# A nanobody interface with alanyl-tRNA synthetase

The target was alanyl-tRNA synthetase from Granulicella aggregans, the enzyme that attaches alanine to its tRNA. The sequence used may cover only one domain. The site was a set of strands and adjoining loops, and the binder was a 122-residue nanobody.

Target sequence: MTDTRLTFTSQVTDIRLESRSGLAARWQIALEHTLFTSASSTGTLLAIAPSGARLEVPVLGVVEEDGTVWHIVDKPLTDGTEVTGTLAEFLA

Starting nanobody: QVQLQESGGGLVQAGGSLRLSCAASGSIFRIIISGWYRQAPGKEREFVATIDFNGIADYADSVKGRFTISRDNAKNTVYLQMNSLKPEDTAVYYCAVVAFPIGGDHFWEIYWGQGTQVTVSS

Predicted starting complex, target first:
Amino acid sequence: MTDTRLTFTSQVTDIRLESRSGLAARWQIALEHTLFTSASSTGTLLAIAPSGARLEVPVLGVVEEDGTVWHIVDKPLTDGTEVTGTLAEFLA
Amino acid sequence: QVQLQESGGGLVQAGGSLRLSCAASGSIFRIIISGWYRQAPGKEREFVATIDFNGIADYADSVKGRFTISRDNAKNTVYLQMNSLKPEDTAVYYCAVVAFPIGGDHFWEIYWGQGTQVTVSS
């Protein structure tokens, strides 16, 4: 099957802590724009630093709260981080 | 570069108190979790306490009620007040910080101090 996964670009606007044990944590991040929904709630966010360093952050699910979609992740991205999102599956 | 400077360790009698400090310096954009781990000879490094950027603290069961973690955000310093010390608290105590450094990378890192010895005599 040809890769038809939807991608989009956005920026992190907020981060909050969902849970943690010691230094290990689960986070929720908000994006300026997102194609993730409760129906298409998994995929990845790719951040590339100006240095060329790459961080790929799996999206484990979403929570919609008061009109904001929160992306559940296990690696924090601070506000202002630019990301490319890729949905795990194409939506028709 | 982020550097952690620990202080406050030493020798104390059982039942006594010590206060550890860990000052973070360097190119720091945001500290999101600060904490303390410890390692006794022949044992694995173990969790003691952490505090997040919302001020929420978490403790190992073995230290609850005796140890208190706190922070001073203006000084980028985290403290561990250790009361009612026991010989089994003897260990090297390591400061740990999860932070985003300045430099435009926006990637977090875990930074560790060199450790400070705490010895509790019976």
């Amino acid at each position: 099957m040809t890769d038809t996964r939807l991608t989009f670009t956005s920026q992190v606007t907020d981060i909050r802590l969902e849970s943690r044990s010691g230094l290990a944590a689960r986070w929720q991040i908000a994006l300026e724009h997102t194609l993730f929904t409760s129906a298409s709630s998994t995929g990845t966010l790719l951040a590339i630093a100006p240095s060329g360093a790459r961080l790929e952050v799996p999206v484990l699910g979403v929570v919609e709260e008061d009109g904001t979609v929160w992306h559940i992740v296990d690696k924090p991205l601070t506000d202002g981080t630019e990301v490319t999102g890729t949905l795990a599956e194409f939506l028709a | 570069q982020v550097q952690l400077q620990e202080s406050g360790g030493g020798l104390v009698q059982a039942g006594g108190s010590l206060r550890l400090s860990c000052a973070a310096s360097g190119s720091i954009f945001r500290i999101i979790i600060s904490g303390w781990y410890r390692q006794a000879p022949g044992k694995e490094r173990e969790f003691v306490a952490t505090i997040d950027f919302n001020g929420i603290a978490d403790y190992a069961d073995s230290v609850k009620g005796r140890f208190t973690i706190s922070r001073d955000n203006a000084k980028n310093t985290v403290y561990l007040q250790m009361n009612s010390l026991k010989p089994e608290d003897t260990a090297v105590y390591y400061c740990a910080v999860v932070a985003f450094p300045i430099g435009g990378d926006h990637f977090w890192e875990i930074y560790w101090g060199q450790g400070t010895q705490v010895t509790v005599s019976s």

Every structure and outcome here came from computation, and none was measured in an experiment. Numbering is sequential along each chain and follows no antibody scheme. All substitutions were in the binder, and target residues are marked as such.

At the start, CDR1 lay against the target's L23, W27, P76, T78 and D79, while CDR2 met the target's L17, R20, G22 and W27. CDR3 reached the target's L23, P76 to T78, and parts of its A47 to L55 stretch. Framework residues covered the target's G22 and L23.

## The loops facing target D79, R20 and P76

In round 1, the binder carrying F29Y and H106R was predicted to outperform the starting design. Y29 kept the packing on target T78 and gained a hydrogen bond to target D79, as its added hydroxyl allows. H106 had made no stable contact, whereas R106 hydrogen-bonded to the backbone of target D79. Either bond may have helped, and both substitutions entered the running best.

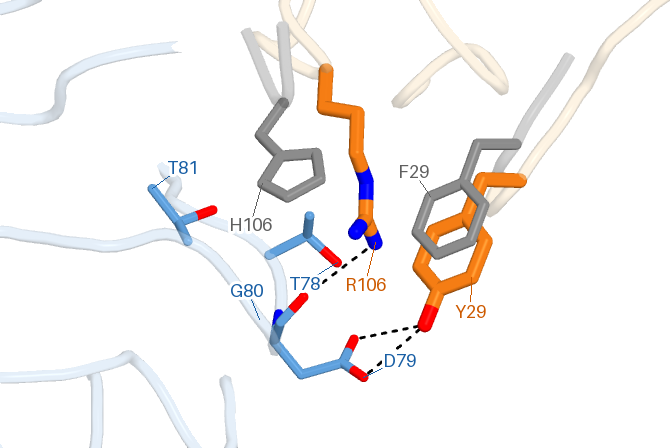
F29Y and H106R near target T78 and D79, with old side chains gray, new ones orange and target residues blue. Throughout, dashed lines are the polar contacts of just the one model drawn; a bond that most other predictions lack is treated as absent in the text.

Following R30A and D52N in round 2, the binder was predicted to bind far less tightly than the running best. R30 had formed a salt bridge with target D79, and D52 another with target R20. The variant could not be placed reliably. Removing both charges was a plausible cause, though their effects could not be separated.

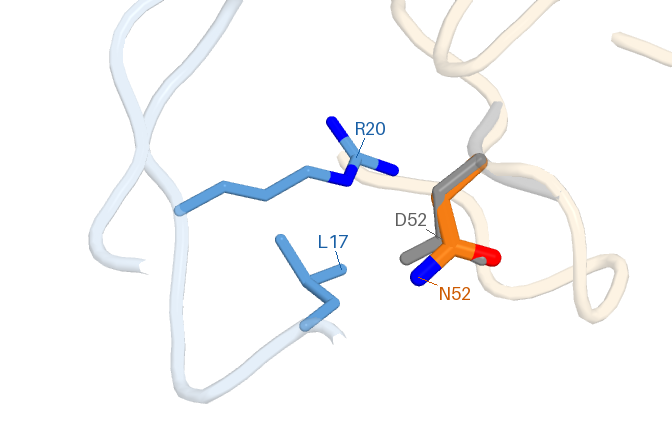
D52N near target L17 and R20, with the variant overlaid on the earlier pose.

In round 3, F53L and W108L produced looser predicted binding than the running best. In that design, F53 had rested on target R16 and W108 on target P76. Leucine offers less surface than either aromatic side chain, which may have mattered, but the variant's position was too uncertain to tell.

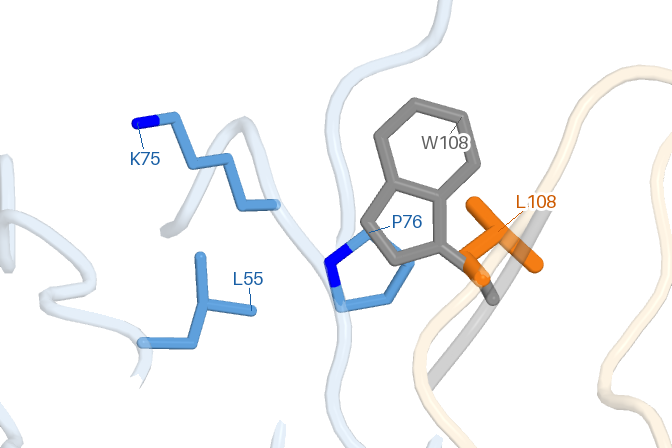
W108L near target L55, K75 and P76.

The round 4 binder, carrying R30E and F100Y, was predicted to fall far short of the running best. R30E put a negative charge where arginine had paired with target D79, suggesting repulsion. F100Y added a hydroxyl to a ring that had lain against target P76, L77 and T78. No dependable model of the complex emerged to distinguish the two.

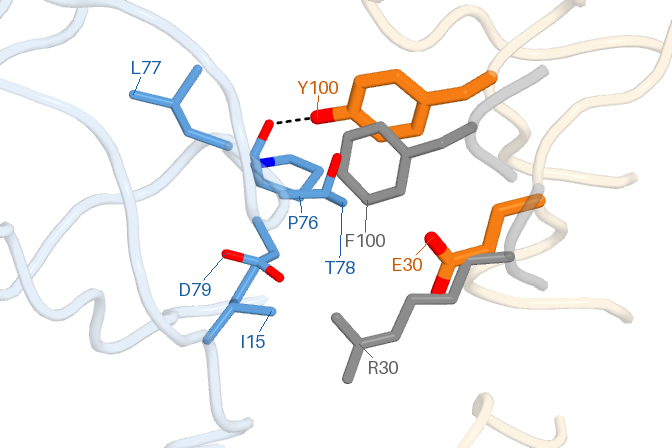
F100Y and R30E near target I15 and P76 to D79.

## Around target R20, W27 and K75

Following I32L and D58E in round 5, the binder was expected to bind far more tightly than the running best. L32 touched target W27 and P76, just as isoleucine had. D58 had only grazed the target, but E58 formed a salt bridge with target R20, packed against target S21 and hydrogen-bonded to the backbone of target G22. Glutamate's extra methylene probably supplied the reach, although D58E was not tested alone.

Elsewhere, F53, A96 and W108 gained packing on target W27, L23 and K75, respectively, while R30 and R106 lost their bonds to target D79. Both substitutions were carried forward.

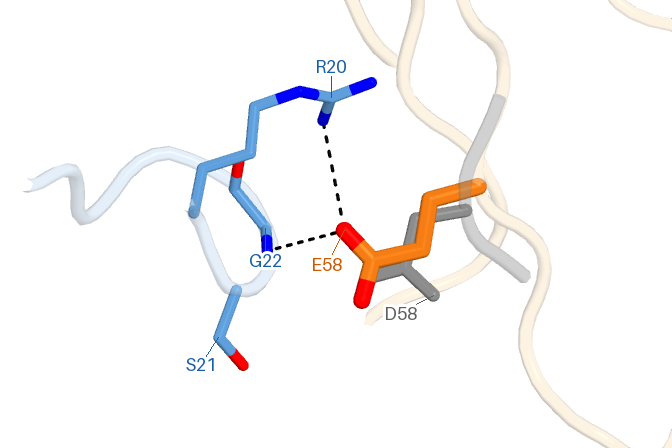
D58E near target R20, S21 and G22.

In round 6, L32Y, D52G, I56L and A96N produced much looser predicted binding than the running best. Glycine removed a carboxylate that had paired with target R20, tyrosine added bulk by target W27, and asparagine put a polar group where alanine had touched target L23. I56 had bonded to target R20 through its backbone, which leucine could also do. Without a reliable pose, the cause remained open.

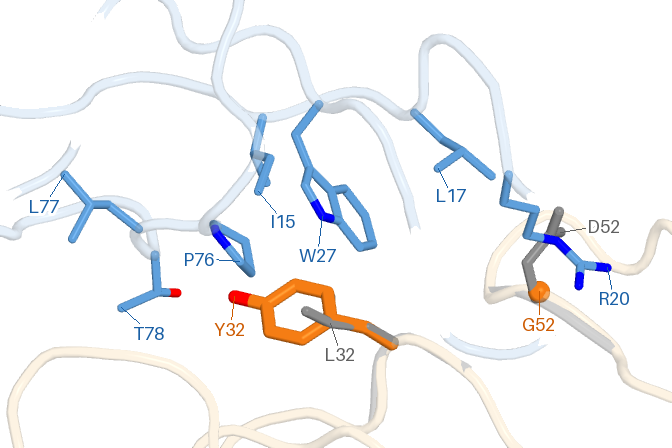
L32Y and D52G overlaid on the earlier pose, near target L17, R20, W27 and P76.

The round 7 binder, carrying G55D, A57P, I102R and W108E, outperformed the running best in predicted binding. W108 had packed against target K75 and P76; E108 kept the proline contact and formed a salt bridge with the lysine. Positions 55 and 102 had no lasting contact before or after, and position 57 still only brushed target R20. The new charge pair was the likeliest explanation, though it was not isolated. I33 lost its contact with target W27. All four substitutions joined the running best.

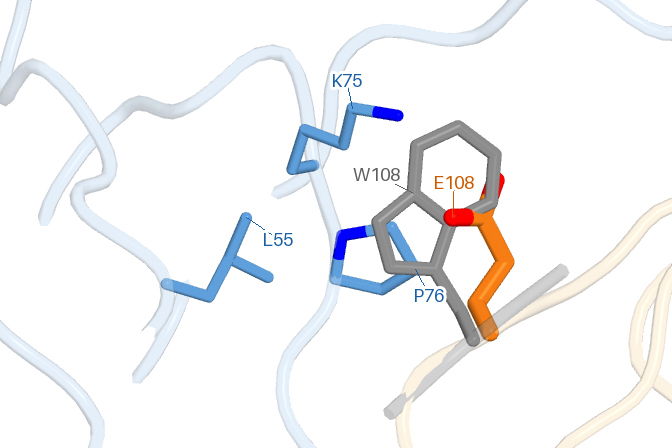
W108E near target L55, K75 and P76.

Following Y29F, L32T, E108P and I110W in round 8, the binder was predicted to bind much less tightly. F29 lost the hydrogen bond to target D79, T32 lost contact with target P76, and P108 gave up the salt bridge to target K75. P108 gained packing on target L55 and W110 on target L23, while R30 paired again with target D79. These gains apparently did not make up for the losses.

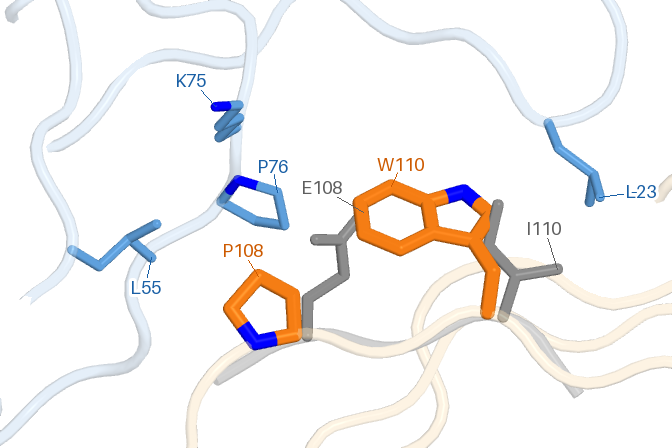
E108P and I110W near target L23, L55, K75 and P76.

## The surface between target L17 and W27

In round 9, I33V, I51Y, D52T and D105M gave far looser computed binding than the running best. I33 had packed against target R20 and L23, while I51 had made little contact. Threonine could not reproduce D52's salt bridge to target R20, and methionine was poorly suited to replace D105's hydrogen bond to target S51. Either change could have contributed, but the variant had no trustworthy pose.

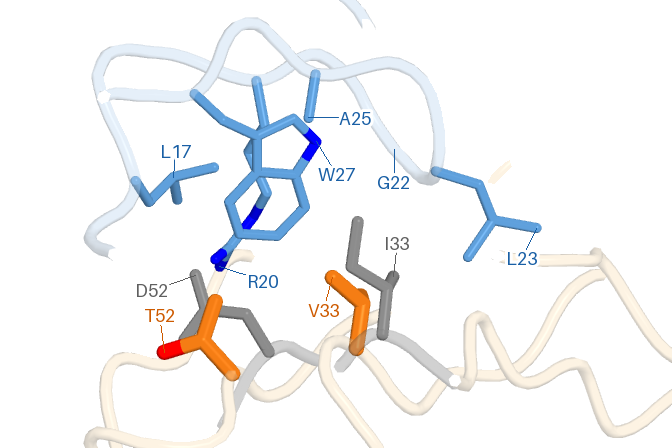
I33V and D52T near target L17, R20, L23 and W27.

The round 10 binder, carrying Y29K, I33L, D52V and A96I, was predicted to underperform the running best by a wide margin. V52 still touched target L17 and R20 but made no salt bridge, and L33 kept only target L23. K29 lost the hydrogen bond to target D79. I96 stayed on target L23, yet V98 left it, and F47 and T50 left target G22. Lost polar bonds and disturbed packing may both have counted.

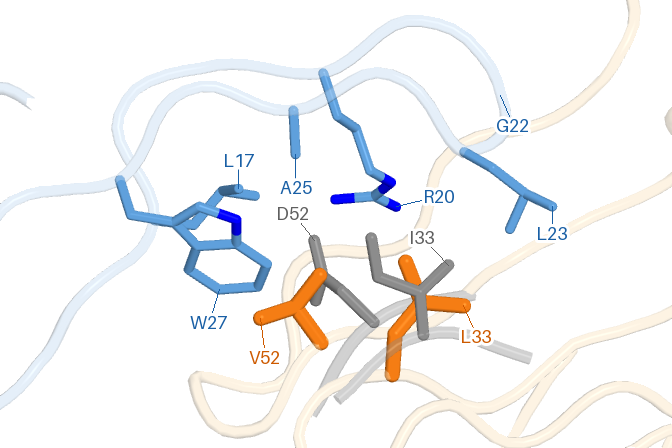
I33L and D52V near target L17, R20, G22 and L23.

Following Y29F, L32I, I33R and F100V in round 11, the binder was expected to hold the target far less tightly. No reliable placement was found. Arginine at position 33 might have repelled target R20, and valine was probably too small to span target I15, P76, L77 and T78 as F100 had. F29 also lacked a hydroxyl to offer target D79.

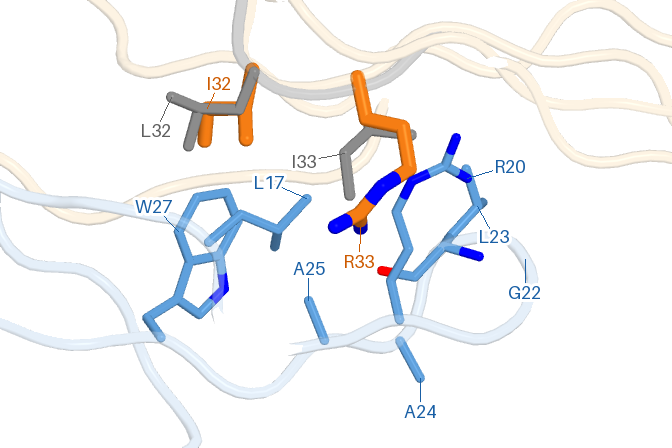
I33R and L32I overlaid on the earlier pose, near target R20, L23 and W27.

In round 12, I33K and D52Y produced much looser modelled binding than the running best. K33 lost the packing on target R20 and L23 and only skimmed target A25. Y52 lay against target L17, A25 and W27, with no salt bridge. T50 also lost its hydrogen bond to target R20, suggesting that the arrangement around that arginine had partly come undone.

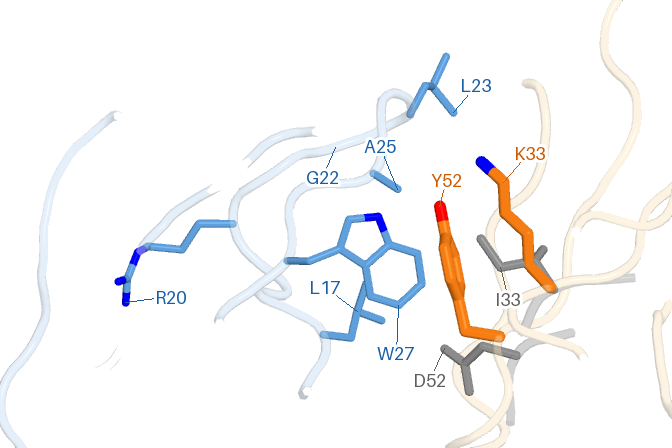
D52Y and I33K near target L17, R20, A25 and W27.

## Target S51 and the K75 to D79 loop

The round 13 binder, carrying D105N and E108A, was predicted to underperform the running best. D105 had hydrogen-bonded to target S51 and packed against target A49 and A53, whereas N105 held no consistent contact. A108 lost the salt bridge to target K75 and scarcely reached target P76. This suggested that at least one of the two carboxylates was useful.

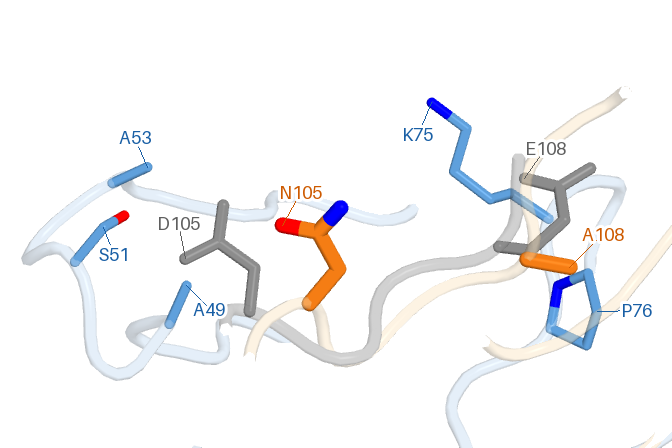
D105N and E108A near target A49, S51, A53, K75 and P76.

Following Y29E and F100Y in round 14, the binder was predicted to bind far less tightly. E29 lost the contacts with target T78 and D79, perhaps repelled by the aspartate. Y100 kept the packing on target P76, L77 and T78 and added hydrogen bonds to their backbone, but no longer touched target I15. The extra bonds apparently could not offset these losses.

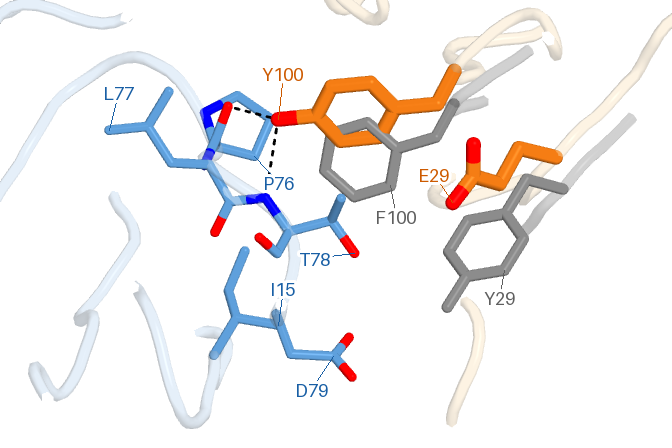
F100Y and Y29E near target I15 and P76 to D79.

In round 15, Y29R, R30K, L32F and F53A gave much looser predicted binding than the running best. R29 kept the packing on target T78 and bonded to the backbone of target D79. Position 30 remained marginal, and F32 added contact with target I15. A53 lost the packing on target W27, and F107 lost that on target R54. The missing ring may have mattered, but the contacts did not clearly explain so large a drop.

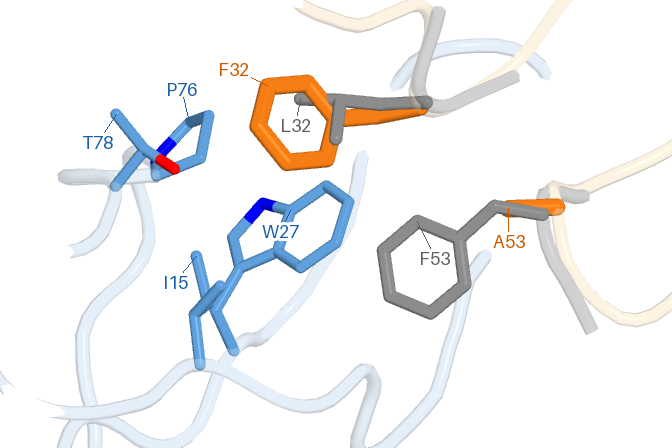
L32F and F53A near target I15, W27, P76 and T78.

## Contacts with target R20 and T78

The round 16 binder, carrying Y29K, D52L, E58Y and F100Y, fell far below the running best in predicted binding. It lacked both carboxylates that had paired with target R20, as well as the tyrosine that had bonded to target D79. Those losses were plausible causes, but the complex was too uncertain for new contacts to be assigned.

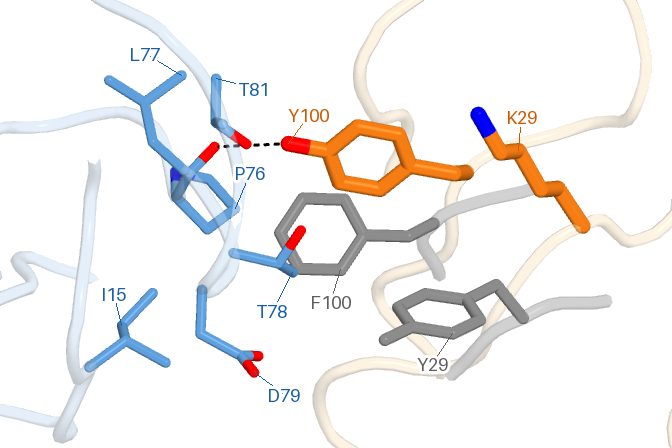
F100Y and Y29K near target I15, P76, T78 and D79.

Following I56T and R106G in round 17, the binder was expected to bind about as tightly as the running best. T56 preserved the backbone hydrogen bond to target R20, which needs no particular side chain. R106 had hardly touched target T78, whereas G106 bonded to it backbone to backbone. F107 traded target A49 for target L77, and L32 lost target P76. The changes may have balanced out, and neither substitution was kept.

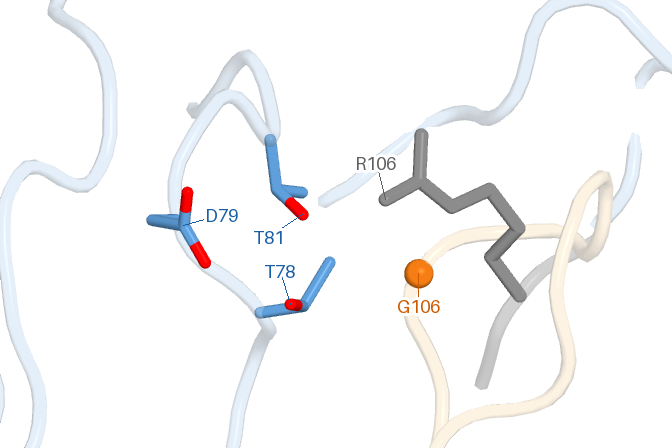
R106G near target T78, D79 and T81.

In round 18, I33T and D52E produced far looser predicted binding than the running best. E52 retained the salt bridge to target R20, and T33 gained a hydrogen bond to that arginine but left target L23. T50 lost its own hydrogen bond to target R20 and its packing on target G22, while F53 left target W27. Keeping the charge was not enough: the longer acid, the more polar residue 33, or both may have upset the fit.

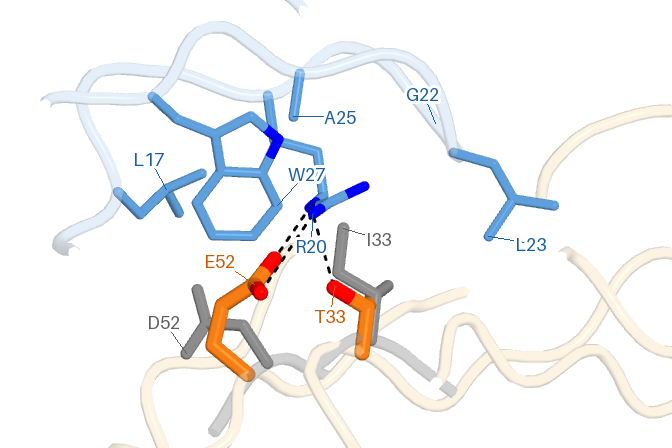
I33T and D52E near target R20, G22, L23 and W27.

## The whole interface

The best design overall came from round 7 and combined F29Y, I32L, G55D, A57P, D58E, I102R, H106R and W108E. Its predicted binding was far better than that of the start, and its interface was modelled with confidence.

Final nanobody: QVQLQESGGGLVQAGGSLRLSCAASGSIYRILISGWYRQAPGKEREFVATIDFNDIPEYADSVKGRFTISRDNAKNTVYLQMNSLKPEDTAVYYCAVVAFPRGGDRFEEIYWGQGTQVTVSS

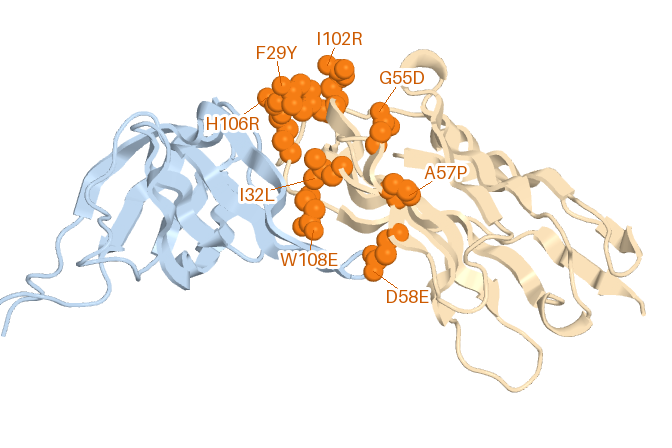
The final complex, with the target pale blue, the binder pale orange and side chains that differ from the start as orange spheres.

The predictions favored a binder that surrounded target R20 with a short acid at position 52, a longer acid at 58, and hydrogen bonds from T50 and the backbone of 56. They also favored glutamate at 108 for target K75, tyrosine at 29 for target T78 and D79, and aspartate at 105 for target S51.

Hydrophobic packing completed the preferred interface. I33, Y37, A96, V98 and W112 enclosed target L23, while L32 and F53 covered target W27. Phenylalanine at 100 spanned target I15 and P76 to T78, and another at 107 lay across target A47, A49 and A53 to L55. The side chains at 56 and 106 appeared more forgiving.

The predictions argued against replacing D52, even with glutamate, putting polar or charged residues at 33, changing Y29 or F100, shrinking F53, or removing the acids at 105 and 108. Because substitutions always came in groups, each of these preferences is an inference. Overall, the models favored adding contacts while preserving the charge pairs with target R20 and K75 and the packing around them.